A binder for this site on ZapA, a cell division protein from Alphaproteobacteria, faces mixed chemistry: a largely helical surface where leucines, valines and a methionine lie among acidic and basic side chains. Covering hydrophobic groups releases water, but covering charges is costly unless they find partners.

Target sequence: MGKVSINVNGRAFAVGCEDGEESAVAELGEQFNAHVCELAEQVGQIGDLRLFLMAALVLADELREAKRTCAGFEAQMTDSQSANAEGARKNNALAQSAAHALNEAAGRIEKLANQLDNDESA

Starting minibinder, 68 residues: SSEAVIAQALKLRKMQRELRALQILLQLEKDGPAGPDDPDDQDFEGLVNKLAAKVEANEAILEALKAS

The starting design laid its first helix along the site, while its second met the target around Val43, Ile46 and Arg50. All structures and outcomes here are model predictions, untested by experiment.

## Step 1: Positions 20 and 21

Binder arginine 20 went to asparagine and alanine 21 to lysine. The arginine had paired with target Asp61, near Arg64, and the alanine had rested against target Met54 and Leu57. The starting design was predicted to remain by far the better binder. The variant could not be placed reliably, plausibly because lysine forced bulk and charge into a hydrophobic contact, though the missing arginine may also have mattered.

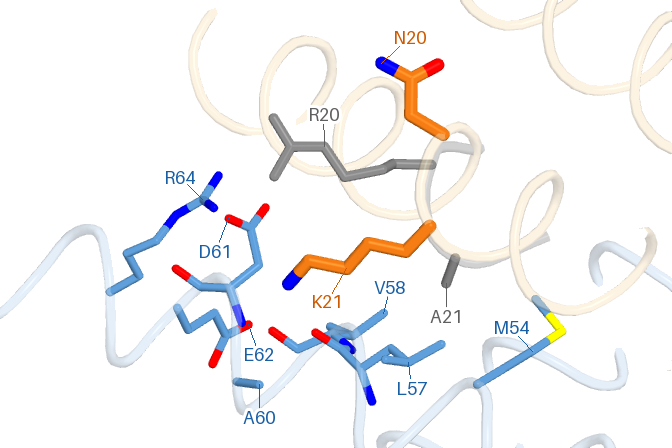
Arginine 20 to asparagine and alanine 21 to lysine, overlaid on the earlier pose near target Met54, Leu57 and Asp61, with old side chains gray, new ones orange and target residues blue. In every panel, a dashed line is a polar contact in that particular model; some don't hold up in repeat predictions, and the text doesn't count them.

## Step 2: Positions 28 and 41

Leucine 28, which grazed target Leu53, went to lysine, and aspartate 41, salt-bridged to target Arg50, to asparagine. Together the edits strongly disfavored predicted binding. No dependable arrangement emerged; added positive charge and a missing acid may both have hurt near target Arg50.

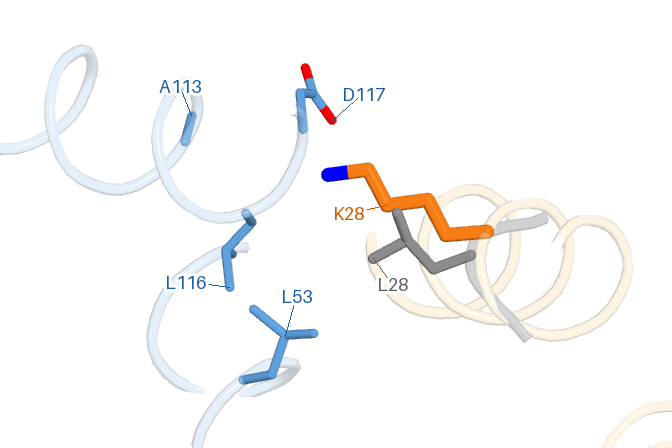
Leucine 28 to lysine, overlaid on the earlier pose near target Leu53, Leu116 and Asp117.

## Step 3: Positions 17 and 21

Arginine 17 and alanine 21 both went to lysine. The former had bridged target Asp61 and Glu65, and the latter had met target Met54 and Leu57. The modelled hold was far looser than the starting design's. The pose was uncertain, as with the previous Lys21 variant, which suggested little room at that position without isolating the cause.

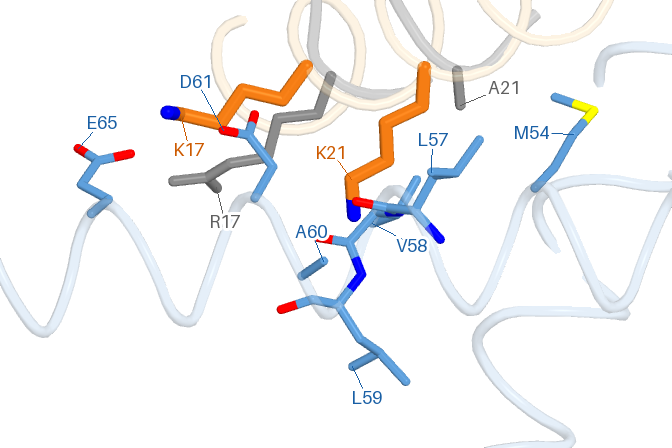
Arginine 17 and alanine 21 to lysine, overlaid on the earlier pose near target Met54, Leu57, Asp61 and Glu65.

## Step 4: Positions 41 and 47

Aspartate 41, paired with target Arg50, and leucine 47, against target Val43, both went to valine. This variant was predicted to bind better and became the best design so far.

Binder Val41 only brushed target Arg50, so that salt bridge appeared dispensable, while Val47 engaged target Val43 and Ile46. Elsewhere, binder Leu25 gained target Leu53 and Leu57, binder Glu18 reached target Met54 and no longer crowded Glu38, and binder Gln42 left target Ile46. Broader hydrophobic packing probably outweighed the losses.

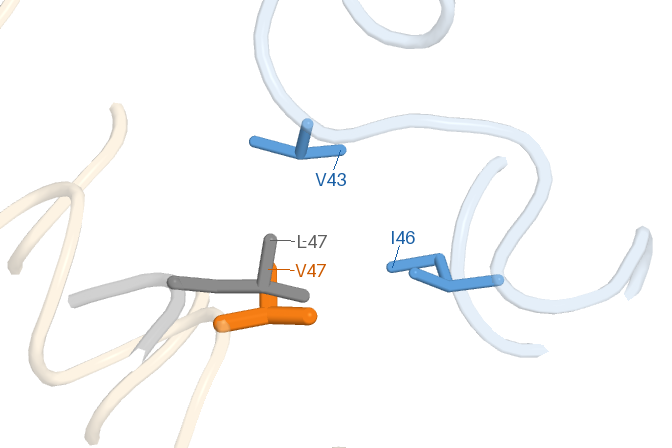
Leucine 47 to valine, beside target Val43 and Ile46.

## Step 5: Positions 22 and 25

Leucine 22 went to isoleucine and leucine 25 to lysine. The first had touched target Val43 and Met54, the second target Arg50, Leu53, Met54 and Leu57. The best design so far kept a wide lead in predicted binding. The variant found no convincing placement, perhaps because lysine put a charge on the hydrophobic patch, next to an arginine.

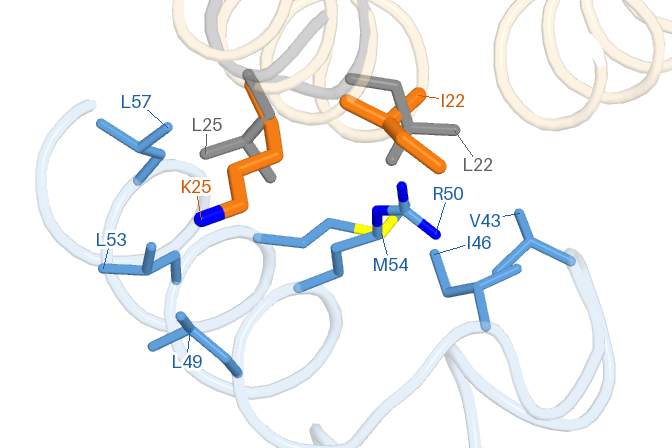
Leucine 22 to isoleucine and leucine 25 to lysine, overlaid on the earlier pose near target Val43, Arg50, Leu53, Met54 and Leu57.

## Step 6: Positions 3 and 51

Glutamate 3, without a lasting target contact, went to proline, and leucine 51, just reaching target Val43, to phenylalanine. The pair favored predicted binding and was carried forward. Binder Pro3 stayed off the interface, whereas Phe51 settled against target Val43. The ring's longer reach is the likelier explanation, although neither edit was tried alone.

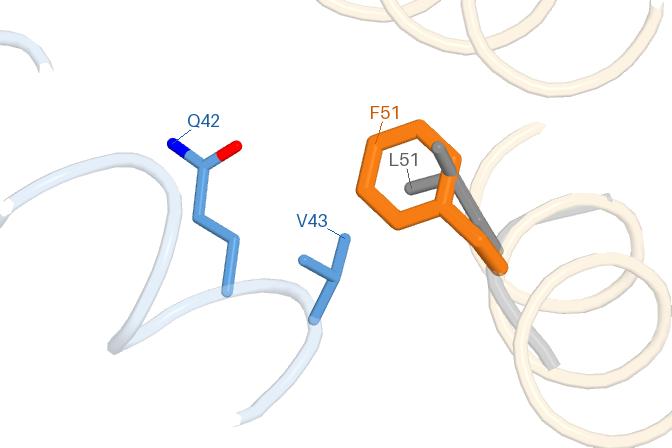
Leucine 51 to phenylalanine near target Gln42 and Val43, with the old binder overlaid on the new pose.

## Step 7: Positions 13 and 17

Arginine 13 went to tyrosine and arginine 17 to histidine. Both had paired with target Glu65, and the latter also with target Asp61 and Glu62. Against the best design so far, the computed hold was much looser. Binder Tyr13 skimmed target Glu65, and His17 lay on target Val58 and Asp61 without salt bridges. These largely neutral rings presumably could not compensate the acidic cluster.

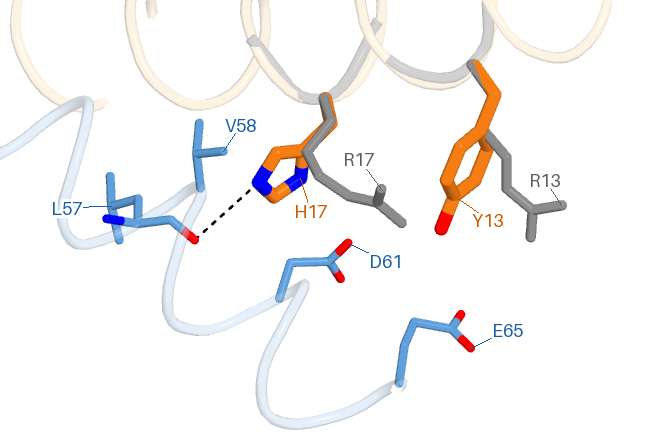
Arginine 13 to tyrosine and arginine 17 to histidine near target Val58, Asp61 and Glu65, with the old binder overlaid on the new pose.

## Step 8: Positions 17 and 40

Arginine 17, bridging those same acids, went to lysine, and aspartate 40, by now paired with target Arg50, to threonine. This variant was predicted to bind worse. Binder Lys17 bridged only to target Glu65, and Thr40 made a backbone hydrogen bond to target Arg50. Lysine probably could not span several acids as arginine's broad guanidinium did, though losing the aspartate may have contributed.

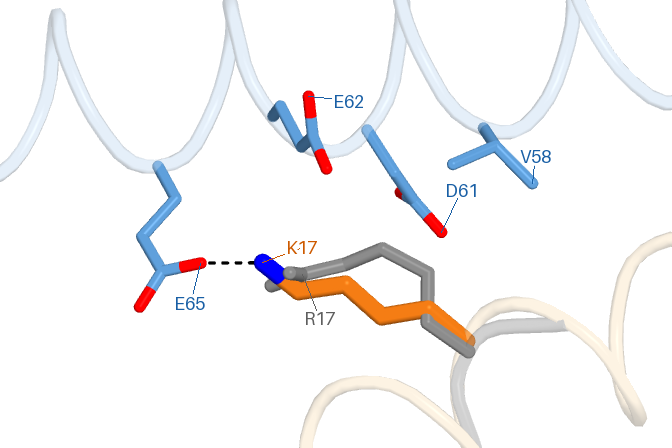
Arginine 17 to lysine, with target Val58, Asp61, Glu62 and Glu65.

## Step 9: Positions 13 and 44

Arginine 13, a partner of target Glu65, went to histidine, and phenylalanine 44, lying on target Ile46 and Arg50, to glutamate. The best design so far remained much the stronger predicted binder. The variant's position was unresolved; any attraction between glutamate and target Arg50 apparently could not repay the loss of both ring and arginine.

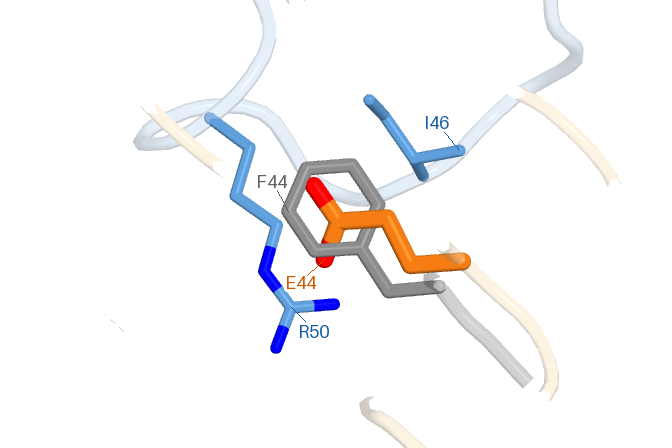
Phenylalanine 44 to glutamate, beside target Ile46 and Arg50.

## Step 10: Positions 44 and 51

Phenylalanine 44, on target Ile46 and Arg50, went to tyrosine, and phenylalanine 51, on target Val43, to histidine. The edits heavily disfavored modelled binding. Both rings kept their partners, and binder Leu25 lost target Leu57, which hardly explains so large a drop. Burying more polar rings may have been costly.

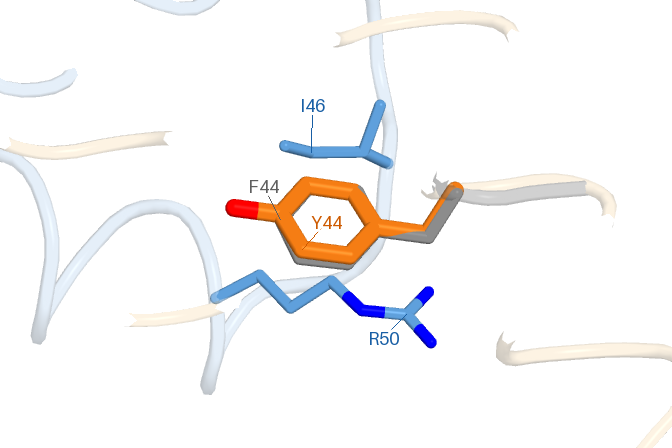
Phenylalanine 44 to tyrosine near target Ile46 and Arg50, with the old binder overlaid on the new pose.

## Step 11: Positions 40 and 47

Aspartate 40, bridged to target Arg50, went to histidine, and valine 47, against target Val43 and Ile46, to serine. The predicted hold was far looser than that of the best design so far. Binder His40 made a backbone hydrogen bond to target Arg50, and Ser47 scarcely reached its hydrophobic neighbors. A new hydrogen bond from binder Lys54 to the backbone of target Gln42 seemingly could not offset the lost charge and packing.

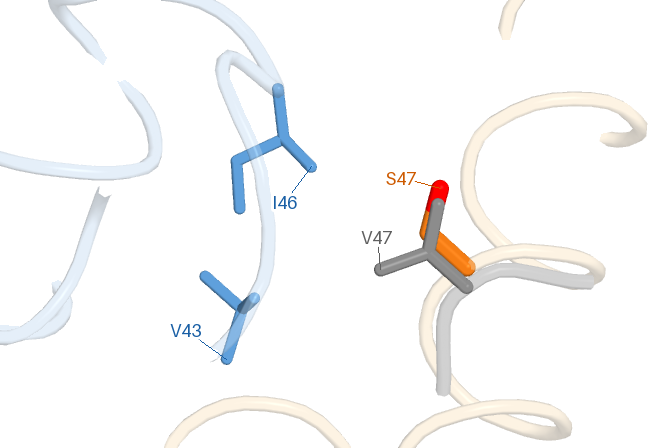
Valine 47 to serine, beside target Val43 and Ile46.

## Step 12: Positions 29 and 47

Glutamate 29, another partner of target Arg50, went to tryptophan, and valine 47, on target Val43 and Ile46, to phenylalanine. This variant was expected to bind far worse. With no trustworthy geometry to inspect, crowding by the large rings and removal of the acid were both plausible causes.

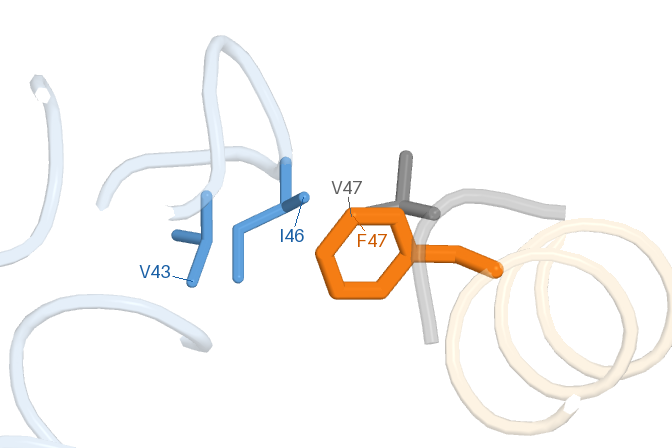
Valine 47 to phenylalanine, beside target Val43 and Ile46.

## Step 13: Positions 18 and 25

Glutamate 18, against target Leu39 and Met54, went to arginine, and leucine 25, on target Arg50, Leu53, Met54 and Leu57, to isoleucine. The variant was predicted to outperform the best design so far and replaced it.

Binder Arg18 kept the old packing and added a salt bridge to target Glu38, while Ile25 gave up target Arg50 but retained the hydrophobic partners. Reversing the charge beside an acid offers a natural explanation, though isoleucine's shape may also have helped.

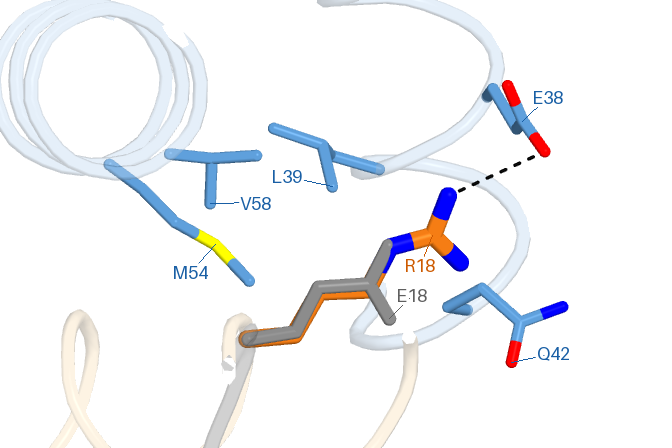
Glutamate 18 to arginine, near target Glu38, Leu39 and Met54.

## Step 14: Positions 24 and 25

Isoleucine 24, on target Leu57, and isoleucine 25, on target Leu53, Met54 and Leu57, both went to leucine. The edits sharply disfavored computed binding. Binder Leu24 had no persistent contact and Leu25 lay on target Arg50 and Met54, so neither covered target Leu57. That gap probably cost more than binder Arg18 and Phe51 gained by reaching target Gln42.

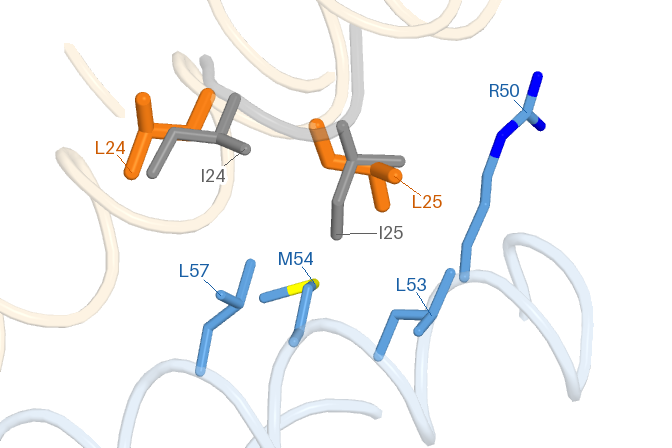
Isoleucines 24 and 25 to leucine, with target Arg50, Leu53, Met54 and Leu57.

## Step 15: Positions 10 and 34

Leucine 10, in the first helix, went to glutamate, and alanine 34, in the loop, to glycine. Neither had consistently touched the target. The modelled hold was about the same, and the edits were not kept. The new residues also stayed clear of the interface, which probably explains the indifference.

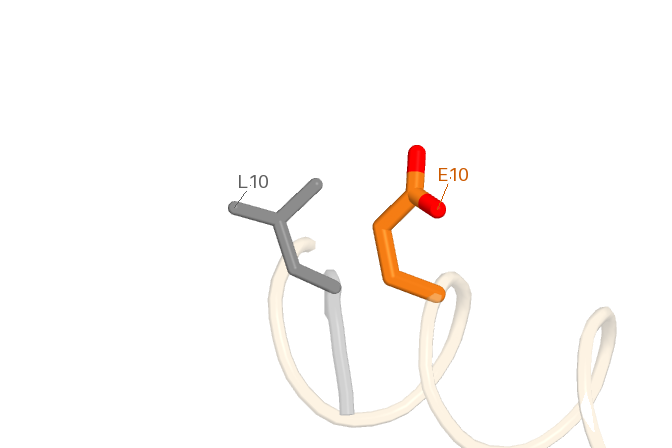
Leucine 10 to glutamate, with no target residue near enough to draw.

## Step 16: Positions 25 and 29

Isoleucine 25, on target Leu53, Met54 and Leu57, and glutamate 29, paired with target Arg50, both went to leucine. The best design so far stayed far ahead in predicted binding. Binder Leu25 missed target Leu57 and Leu29 merely grazed target Arg50, although binder Leu22 regained target Val43. The lost packing and salt bridge may both have counted.

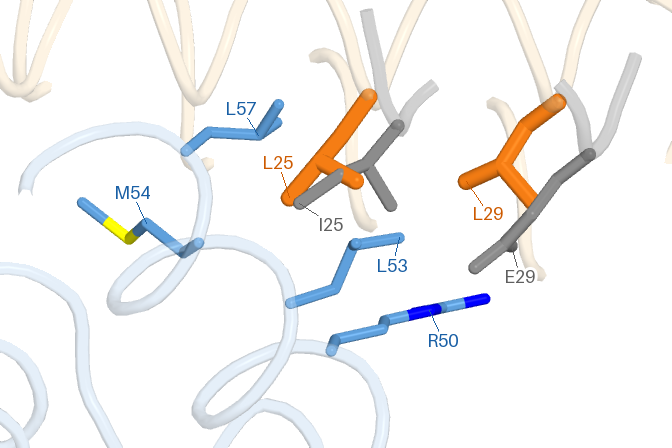
Isoleucine 25 and glutamate 29 to leucine, with target Arg50, Leu53, Met54 and Leu57.

## Step 17: Positions 17 and 29

Arginine 17, bridging target Asp61, Glu62 and Glu65, went to leucine, and glutamate 29, bridging target Arg50, to aspartate. The pair strongly disfavored predicted binding. Binder Asp29 kept its bridge, while Leu17 offered only packing against target Val58 and Asp61, making the missing arginine the likelier cause. New contacts from binder Arg18 to target Gln42 and binder Ile25 to target Arg50 evidently did not compensate.

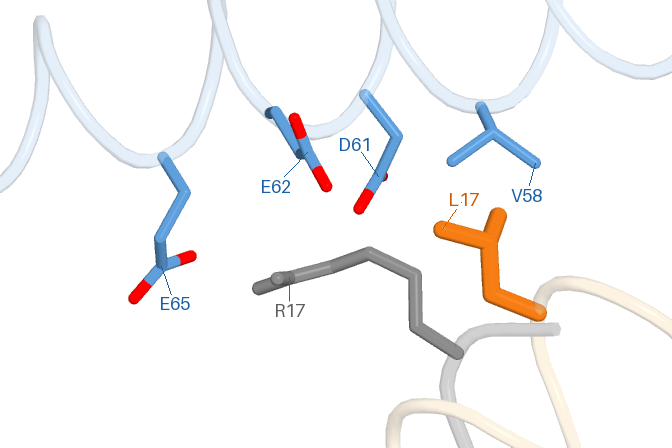
Arginine 17 to leucine, with target Val58, Asp61, Glu62 and Glu65.

## What the predictions favor

The overall best design came from step 13 and was predicted to bind far better than the start. It carried Pro3, Arg18, Ile25, Val41, Val47 and Phe51.

Final sequence: SSPAVIAQALKLRKMQRRLRALQIILQLEKDGPAGPDDPDVQDFEGVVNKFAAKVEANEAILEALKAS

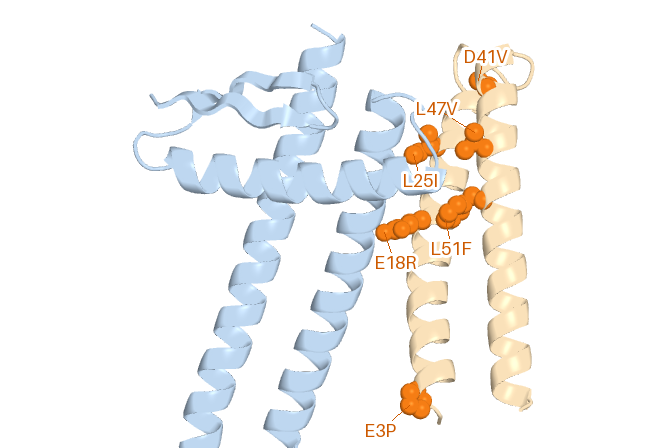
The final complex, with the target pale blue, the binder pale orange and side chains that differ from the start as orange spheres.

The predictions favor a hydrophobic center flanked by matched charges. On the binder's first helix, that means a small Ala21 with aliphatic Leu22, Ile24 and Ile25 over target Leu53, Met54 and Leu57. On the second, it means a compact hydrophobe at 47 against target Ile46, and phenylalanines at 44 and 51 against target Arg50 and Val43. Binder arginines 13, 17 and 20 answer the target's Asp61, Glu62 and Glu65, arginine 18 meets target Glu38, and acids at 29 and 40 pair with target Arg50.

Because edits came in pairs, these individual preferences remain inferences. The predictions argue against lysine at 21 or 25, more polar groups at 44, 47 or 51, a bulky ring at 47, replacing binder Arg17, and even conservative swaps that uncover target Leu57.